Q: The target is a sigma-70 family RNA polymerase sigma factor from Saprospiraceae bacterium, possibly just one domain of it.

Target sequence: MKPEELEALDLLRQEFKLEFAADPDLNQIIEQLADQVAYYLEHKPDLLFSYFYRMDIDEQDVAHVLNFPQEEPVNILLAKMIFYRQVARAQTKLHYRQSPIEWDFQDDPYSS

Starting minibinder: MTPEEAREATRRVVRDFVEFLKNNAREMEEAPEDPEAIDELTFMYRIRSTFFVAQMNAIREAAQ

Here is the predicted structure of the unmutated complex.
Amino acid sequence: MKPEELEALDLLRQEFKLEFAADPDLNQIIEQLADQVAYYLEHKPDLLFSYFYRMDIDEQDVAHVLNFPQEEPVNILLAKMIFYRQVARAQTKLHYRQSPIEWDFQDDPYSS
Amino acid sequence: MTPEEAREATRRVVRDFVEFLKNNAREMEEAPEDPEAIDELTFMYRIRSTFFVAQMNAIREAAQ
């Protein structure tokens, strides 16, 4: 798995109390997360939706999945949104630490 | 789905949505000026209303 995916998994383990054997693949991660999403949709939807807000998950994407028939189950699609949102957040942290603002304004190397 | 099952499912969905509205209103009274808190409550209202409509549509379809 990529570094950003490993970090996303570590955070999601803590947040959703996920438990895996060593070295889960992406399908196993999505499936277990989707089971948790299904549980929260049924029993504690307000906690799940508050989590979507904190993760900056797009409301319109969630509403679309909830309102319209999809090729995959709702819980799988929402789990993918959660996982890949965490991956994107992990990527931003890695990028921010590695790319100081000043580099992108360096002058032309042939400038006097 | 039988008519009785549909009525019971509807009562549960409506009760849960009413409880959400009560909690949301209570939070609005306690967080009057924080723009981020207002933004979160507005987000929750919109998505929870969408979920309620989706639940009611599912019951309607199952009862046909």
């Amino acid at each position: 798995m990529k570094p950003e995916e490993l970090e996303a998994l570590d955070l999601l383990r803590q947040e959703f109390k996920l438990e895996f054997a060593a070295d889960p693949d992406l399908n196993q991660i999505i499936e277990q997360l989707a089971d948790q999403v299904a549980y929260y949709l049924e029993h504690k939807p307000d906690l799940l939706f508050s989590y979507f807000y904190r993760m900056d998950i797009d409301e319109q994407d969630v509403a679309h999945v909830l309102n319209f028939p999809q090729e995959e189950p709702v819980n799988i699609l929402l789990a993918k949104m959660i996982f890949y949102r965490q991956v994107a957040r992990a990527q931003t942290k890695l990028h921010y630490r590695q790319s100081p603002i000043e580099w992108d304004f360096q002058d032309d190397p042939y400038s006097s | 789905m039988t008519p009785e099952e549909a009525r019971e499912a509807t009562r549960r969905v409506v009760r849960d949505f009413v409880e959400f509205l009560k909690n949301n209103a209570r939070e609005m009274e306690e967080a009057p000026e924080d723009p981020e808190a207002i933004d979160e409550l507005t987000f929750m209202y919109r998505i929870r209303s969408t979920f309620f409509v989706a639940q009611m549509n599912a019951i309607r379809e199952a009862a046909q």

A: Every structure and change in binding described here is computed, not measured.

Q: On the binder's second helix, Asp39, Glu40 and Phe43 all touch the target's Tyr53. Glu40 also hydrogen-bonds to target Ser50, and Phe43 meets target Phe52 and Glu59. Would Asp39Leu/Glu40Lys/Phe43Gly be expected to lose grip?

A: Yes, its predicted grip loosens greatly, and no reliable complex emerges. Glycine removes a whole aromatic ring and favors helices poorly, a plausible cause, though the other replacements may contribute.

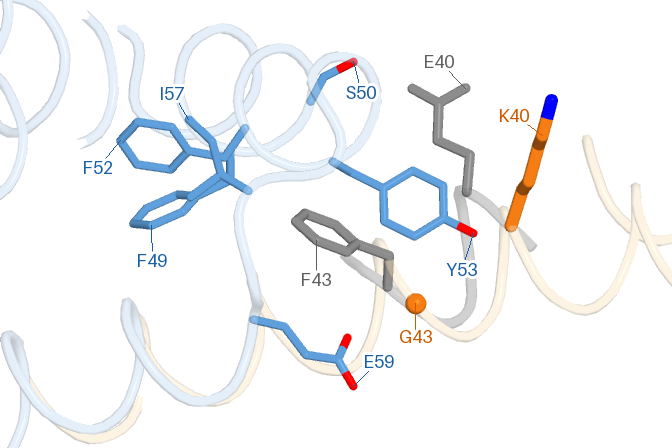
Phe43Gly and Glu40Lys near target Ser50, Phe52 and Tyr53, with old side chains gray, new ones orange and target residues blue. The close-ups each come from a single predicted structure, whose polar contacts are dashed; the description keeps to bonds found in a majority of the models.

Q: Further along that helix, Phe51 nestles among the target's Leu41, Pro45, Phe49 and Leu66, while Ala54 grazes target Leu66 and Asn67. Would Glu40Asp/Phe51Tyr/Ala54Ser disrupt modelled binding?

A: Yes, severely, leaving its placement uncertain. Tyrosine may bring a hydroxyl into a greasy patch with nothing to bond to, but no replacement is isolated.

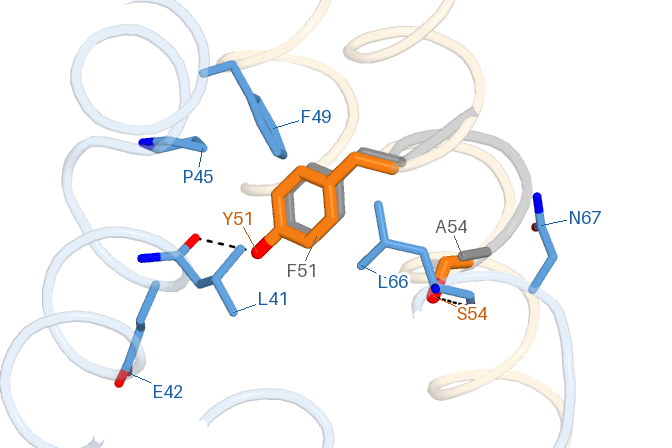
Phe51Tyr and Ala54Ser near target Leu41, Pro45, Phe49 and Leu66.

Q: Phe20, on the binder's first helix, just brushes the target's Asp46. Describe the change in predicted affinity from Phe20Lys/Asp39Val.

A: Predicted affinity falls steeply, with no dependable binding arrangement. Such modest contacts do not explain it, though Phe20 might also support the binder's own fold.

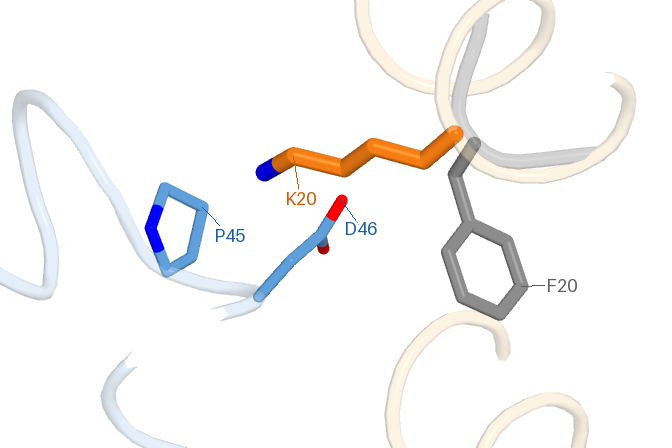
Phe20Lys, overlaid on the parent's pose, near target Pro45 and Asp46.

Q: Binder Arg11 makes no lasting target contact, while Ile47 lies against the target's Phe49, Val62 and Ala63. Where does Arg11Glu/Asp39Arg/Ile47Leu stand relative to the parent sequence in predicted binding?

A: About level, so it is not adopted. Glu11 stays clear, Arg39 only skims target Tyr53, and Leu47 keeps isoleucine's partners while adding target Glu59. Leucine's similar size and greasiness probably suit this patch.

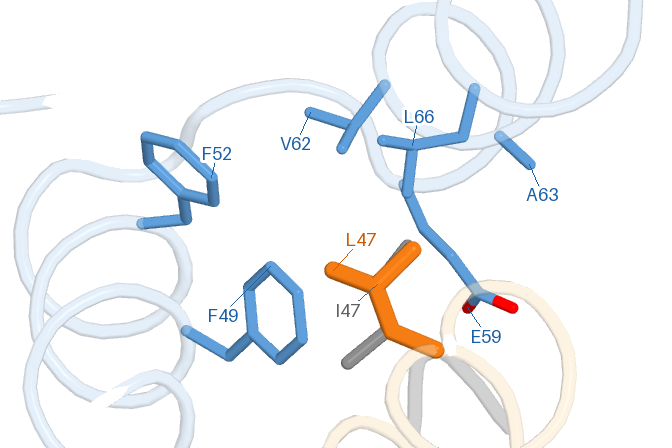
Ile47Leu near target Phe49, Glu59, Val62 and Ala63.

Q: Met44, midway along the binder's second helix, rests on the target's Asp46, Phe49 and Ser50. Is Glu40Trp/Phe43Val/Met44Asn predicted to lose or gain affinity?

A: It is predicted to lose affinity. Trp40 covers target Phe49, Ser50 and Tyr53 without the hydrogen bond, Val43 no longer reaches target Phe52, and Asn44 scarcely meets target Phe49. The added ring apparently cannot offset the thinner nonpolar packing.

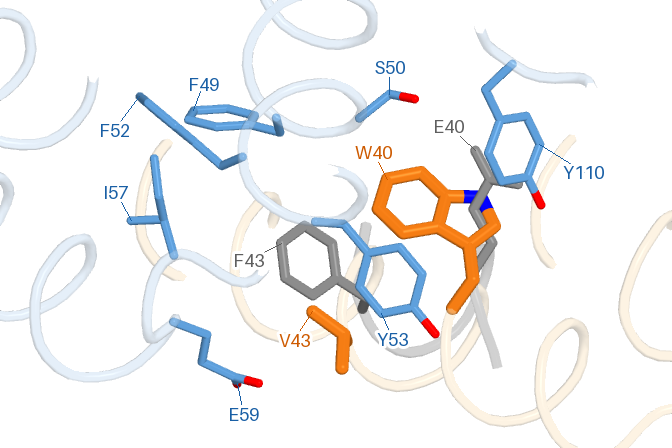
Phe43Val and Glu40Trp near target Phe49, Phe52 and Tyr53.

Q: Binder Phe20 sits by the target's Asp46, and Glu40 and Phe43 share its Tyr53. Would Phe20Trp/Glu40Leu/Phe43Asp lose grip in the model?

A: Yes, its modelled grip loosens drastically, and no trustworthy pose remains. One likely contributor is Asp43, which puts a negative charge where a ring lay beside the target's acidic Glu59.

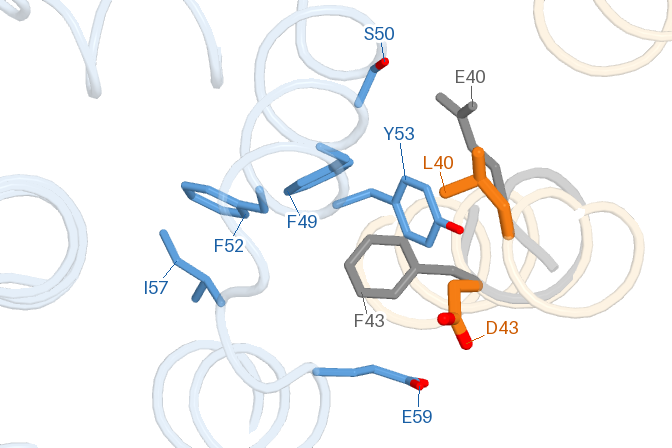
Phe43Asp and Glu40Leu, overlaid on the parent's pose, near target Phe52, Tyr53 and Glu59.

Q: Would Asp39Arg/Met44Glu, changing binder residues that touch the target's Tyr53 and Phe49 respectively, be expected to disrupt binding?

A: Yes, predicted binding is badly disrupted and the complex is unresolved. Arg39 is tolerated in an earlier variant, so suspicion falls on Glu44, whose charge would face target Asp46 and the nonpolar Phe49.

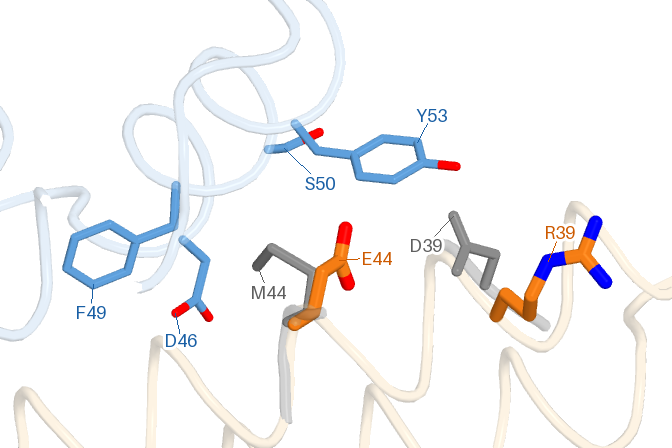
Met44Glu and Asp39Arg, overlaid on the parent's pose, near target Asp46, Phe49 and Tyr53.

Q: Arg48, on the binder's second helix, forms a salt bridge with the target's Asp46 and leans on its Phe49. How does predicted affinity change with Phe20Val/Glu40Pro/Arg48His?

A: Predicted affinity drops sharply, without a credible bound structure. Proline may distort the binding helix, and histidine, shorter and mostly neutral, is unlikely to preserve the salt bridge.

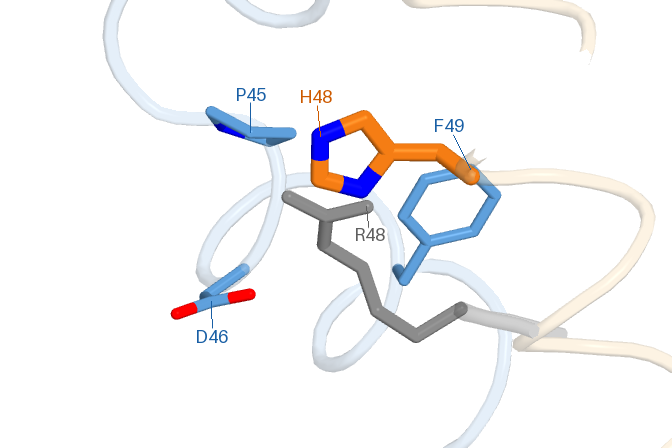
Arg48His near target Pro45, Asp46 and Phe49.

Q: Binder Asp39 and Glu40 both border the target's Tyr53, and Ala54 lies lightly by its Leu66. Where does Asp39Asn/Glu40Asn/Ala54Gly stand against the parent sequence in modelled binding?

A: Roughly level, and the parent sequence stays. Both asparagines touch target Tyr53, and Gly54 grazes target Leu66. The hydrogen bond to target Ser50 goes, as does binder Phe43's contact with target Phe52, so neither seems essential.

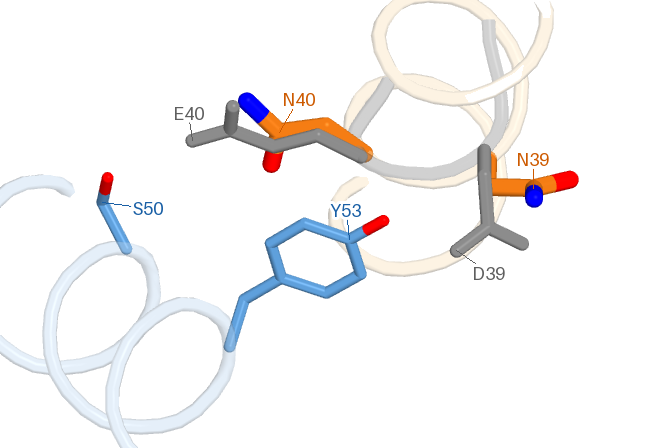
Glu40Asn and Asp39Asn near target Ser50 and Tyr53.

Q: Glu36, early in the binder's second helix, skims the target's Tyr53, and Met44 spans its Asp46, Phe49 and Ser50. Does Glu36Asp/Met44Val lose or gain predicted affinity?

A: It gains predicted affinity, and both replacements enter the parent sequence. Asp36 remains marginal, while Val44 touches target Phe49 and Ser50. Binder Glu40 gains a salt bridge to target Arg54, and binder Ile47 and Arg48 reach target Glu59 and Pro45 respectively. Compact, nonpolar valine may let the helix settle better, though neither replacement is tested alone.

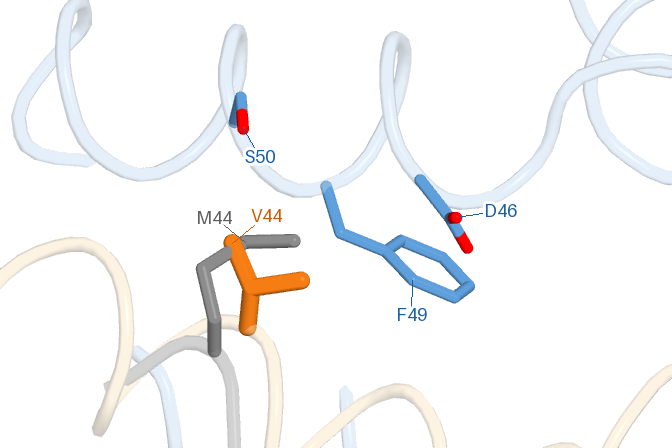
Met44Val near target Asp46, Phe49 and Ser50.

Q: Binder Phe43 lies on the target's Phe52, Tyr53 and Glu59, while Ile47 and Arg48 flank its Phe49. Would Phe43Leu/Ile47Val/Arg48Lys be expected to lose grip?

A: Yes, its predicted grip is far looser, with no convincing placement. Each replacement is conservative but smaller, and together they may leave the middle of the interface underfilled.

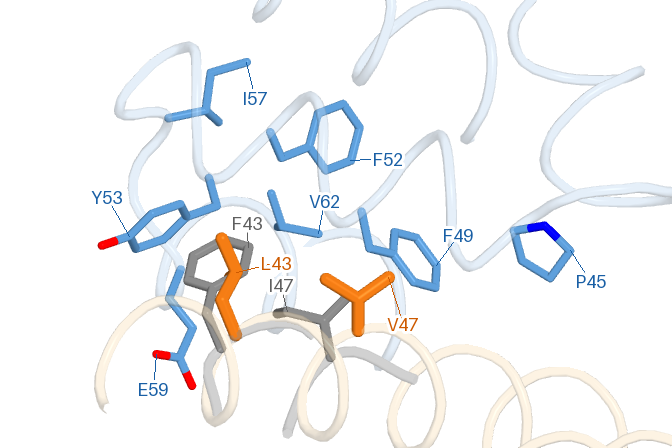
Ile47Val and Phe43Leu, overlaid on the parent's pose, near target Phe49, Phe52 and Val62.

Q: Binder Phe20 and Arg48 now both press on the target's Asp46, and Phe51 occupies the patch around its Leu41. Would Phe20Ile/Arg48Asn/Phe51Ile disrupt computed binding?

A: Yes, heavily. Ile20 loses steady contact, Asn48 trades the salt bridge for a hydrogen bond, and Ile51 keeps target Phe49 and Leu66 but misses Leu41 and Pro45. The shorter side chains seem unable to span this surface, despite small contact gains elsewhere.

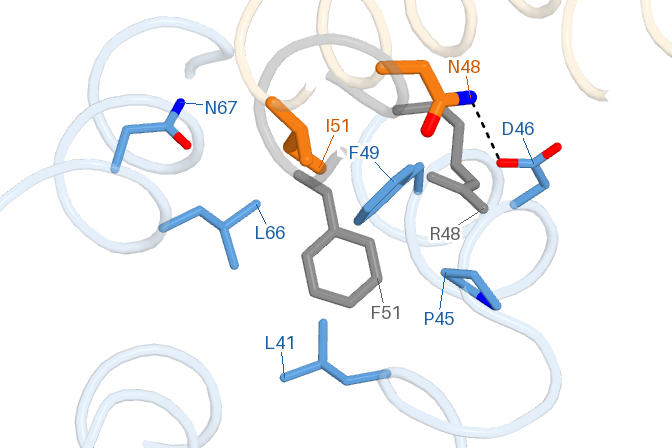
Phe51Ile and Arg48Asn near target Leu41, Pro45, Asp46 and Phe49.

Q: Binder Arg48 touches the target's Pro45, Asp46 and Phe49, while Ala54 brushes its Leu66. What happens to predicted affinity with Arg48Ala/Ala54Glu?

A: Predicted affinity falls a long way. Ala48 retains only target Phe49, Glu54 meets target Asn67, and binder Phe51 loses target Pro45. Binder Glu27 now lies near target Asp46, so repulsion may be replacing a favorable charge pair.

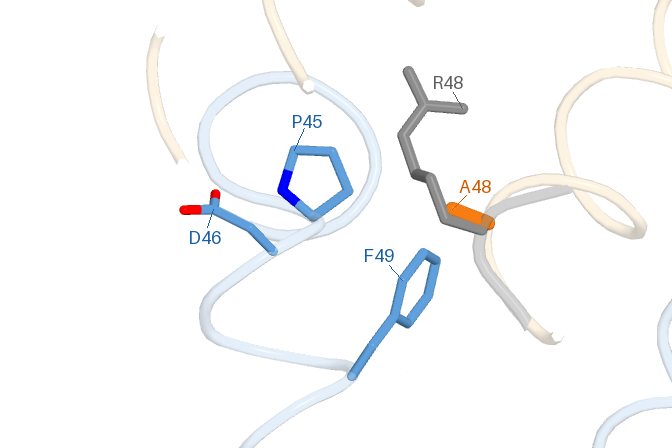
Arg48Ala near target Pro45, Asp46 and Phe49.

Q: Arg46, on the binder's second helix, forms a salt bridge with the target's Glu59, which Phe43 also touches. Where does Phe20Lys/Phe43Arg/Arg46His stand relative to the parent sequence in predicted binding?

A: Far behind, with no well-defined complex. Losing the aromatic packing and the salt bridge could both matter, and Lys20 appears in another much weaker prediction, so the causes cannot be separated.

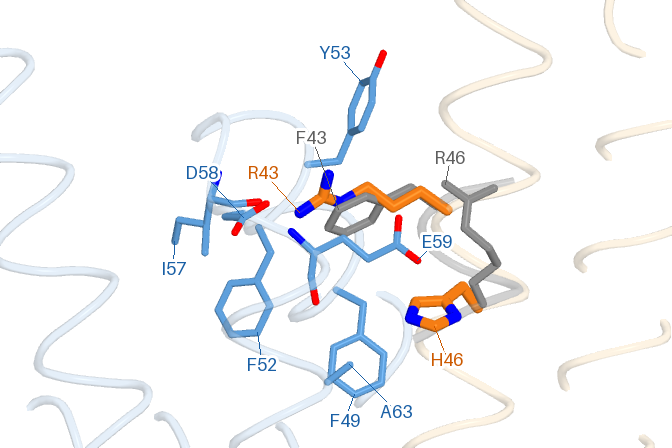
Phe43Arg and Arg46His, overlaid on the parent's pose, near target Phe52, Tyr53 and Glu59.

Q: Binder Asp36 and Asp39 sit by the target's Tyr53, and Ile47 meets its Phe49, Glu59 and Val62. Does Asp36Ile/Asp39Lys/Ile47Leu lose or gain modelled affinity?

A: The model shows little gain or loss, and nothing is carried forward. Ile36 and Lys39 only graze target Tyr53, suggesting a permissive edge. Leu47 adds target Ala63 and binder Val44 reaches target Asp46, but binder Arg48 loses its salt bridge, so the changes may cancel.

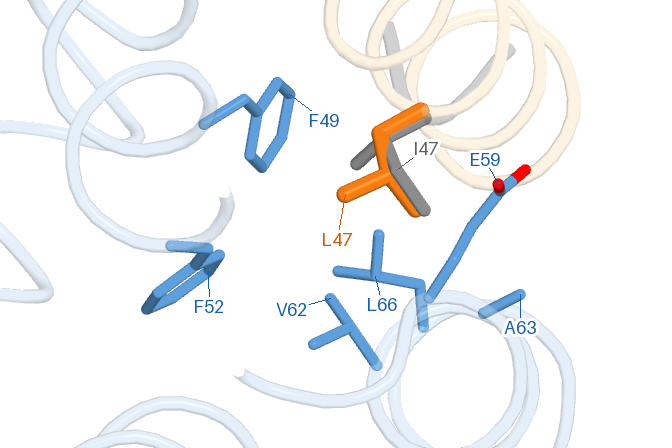
Ile47Leu near target Phe49, Glu59, Val62 and Ala63.

Q: With binder Arg48 paired to the target's Asp46 and Ala54 beside its Leu66, would Arg48Lys/Ala54Leu be expected to lose grip?

A: Yes, its predicted grip loosens. Lys48 keeps the salt bridge but misses target Pro45. Leu54 rests on target Leu66, while binder Phe51 loses that residue and binder Thr50 loses target Ala63. Leucine may crowd its neighbors, or charge alone may not replace arginine.

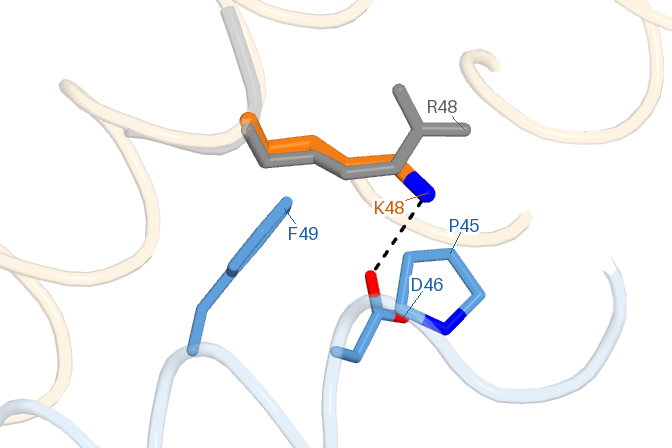
Arg48Lys near target Pro45, Asp46 and Phe49.

Q: Binder Thr50, about a turn beyond Ile47, touches the target's Ala63 and Leu66, while Phe20 lies against its Asp46. Would Phe20His/Ile47Leu/Thr50Ala disrupt predicted binding?

A: No, predicted binding is enhanced, and all three join the parent sequence. His20 hydrogen-bonds to target Asp46, Leu47 adds target Ala63, and Ala50 keeps Ala63 while making a backbone hydrogen bond to target Asn67. Binder Ala54 also settles onto target Leu66. Earlier Leu47 variants are merely level, so a ring that donates a hydrogen bond, or a closer approach allowed by alanine, may be responsible.

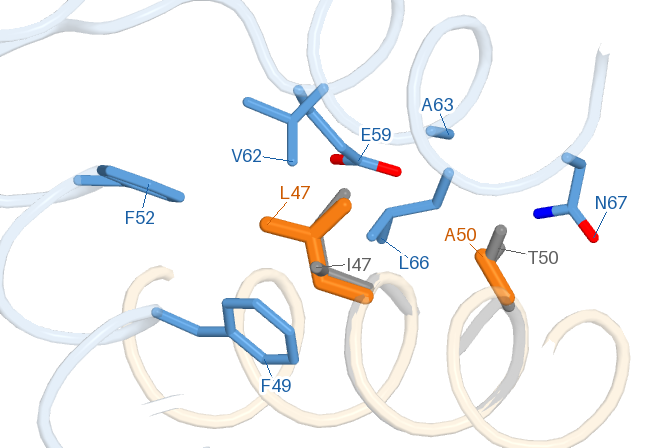
Ile47Leu and Thr50Ala near target Phe49, Ala63, Leu66 and Asn67.

Q: Binder Val14, on the first helix, and Ser49, on the second, make no persistent target contact. Describe the change in predicted affinity from Val14Thr/Ser49Thr.

A: Predicted affinity holds about steady, and neither is kept. Both threonines stay off the target, which probably explains the indifference.

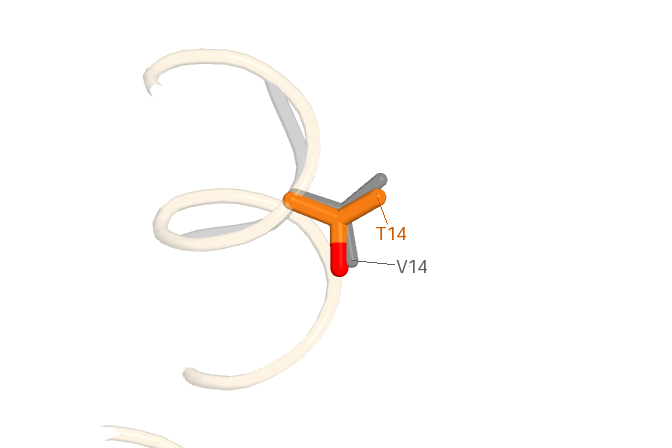
Val14Thr, with no target residue near enough to draw.

Q: Which design is best overall?

A: The one carrying Phe20His/Glu36Asp/Met44Val/Ile47Leu/Thr50Ala, with a confidently modelled interface and far better predicted binding than the start.

Final sequence: MTPEEAREATRRVVRDFVEHLKNNAREMEEAPEDPDAIDELTFVYRLRSAFFVAQMNAIREAAQ

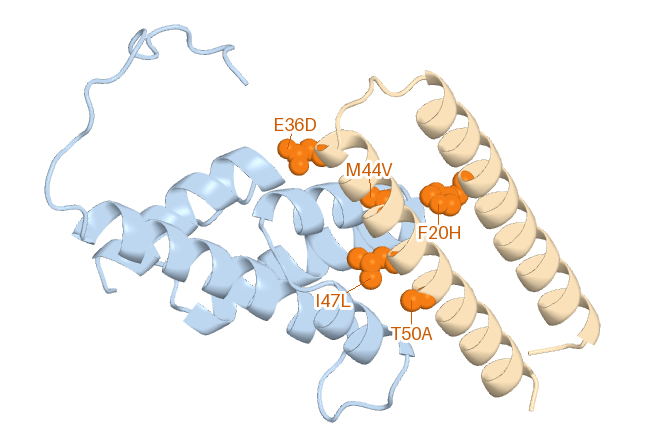
The final complex, target pale blue and binder pale orange, with side chains that differ from the start as orange spheres.

Q: What does this target want from a binder?

A: The predictions favor a helix laying a nonpolar stripe across the target's Phe49 and Tyr53 and their neighbors. On the binder, that means phenylalanine at 43 and 51, compact valine at 44, leucine or isoleucine at 47, and small residues at 50 and 54, near target Leu66 and Asn67.

Around that stripe they favor complementary polar groups: binder Arg48 and His20 for target Asp46, binder Arg46 for target Glu59, and binder Glu40 for target Ser50 and Arg54, though Asn40 is tolerated. Binder positions 36 and 39 appear more forgiving.

The predictions disfavor shrinking either phenylalanine, adding a hydroxyl at 51, putting acids at 43 or 44, replacing Arg48, enlarging 54, or placing proline in the binding helix. Because replacements always come in groups, each single-position preference remains an inference.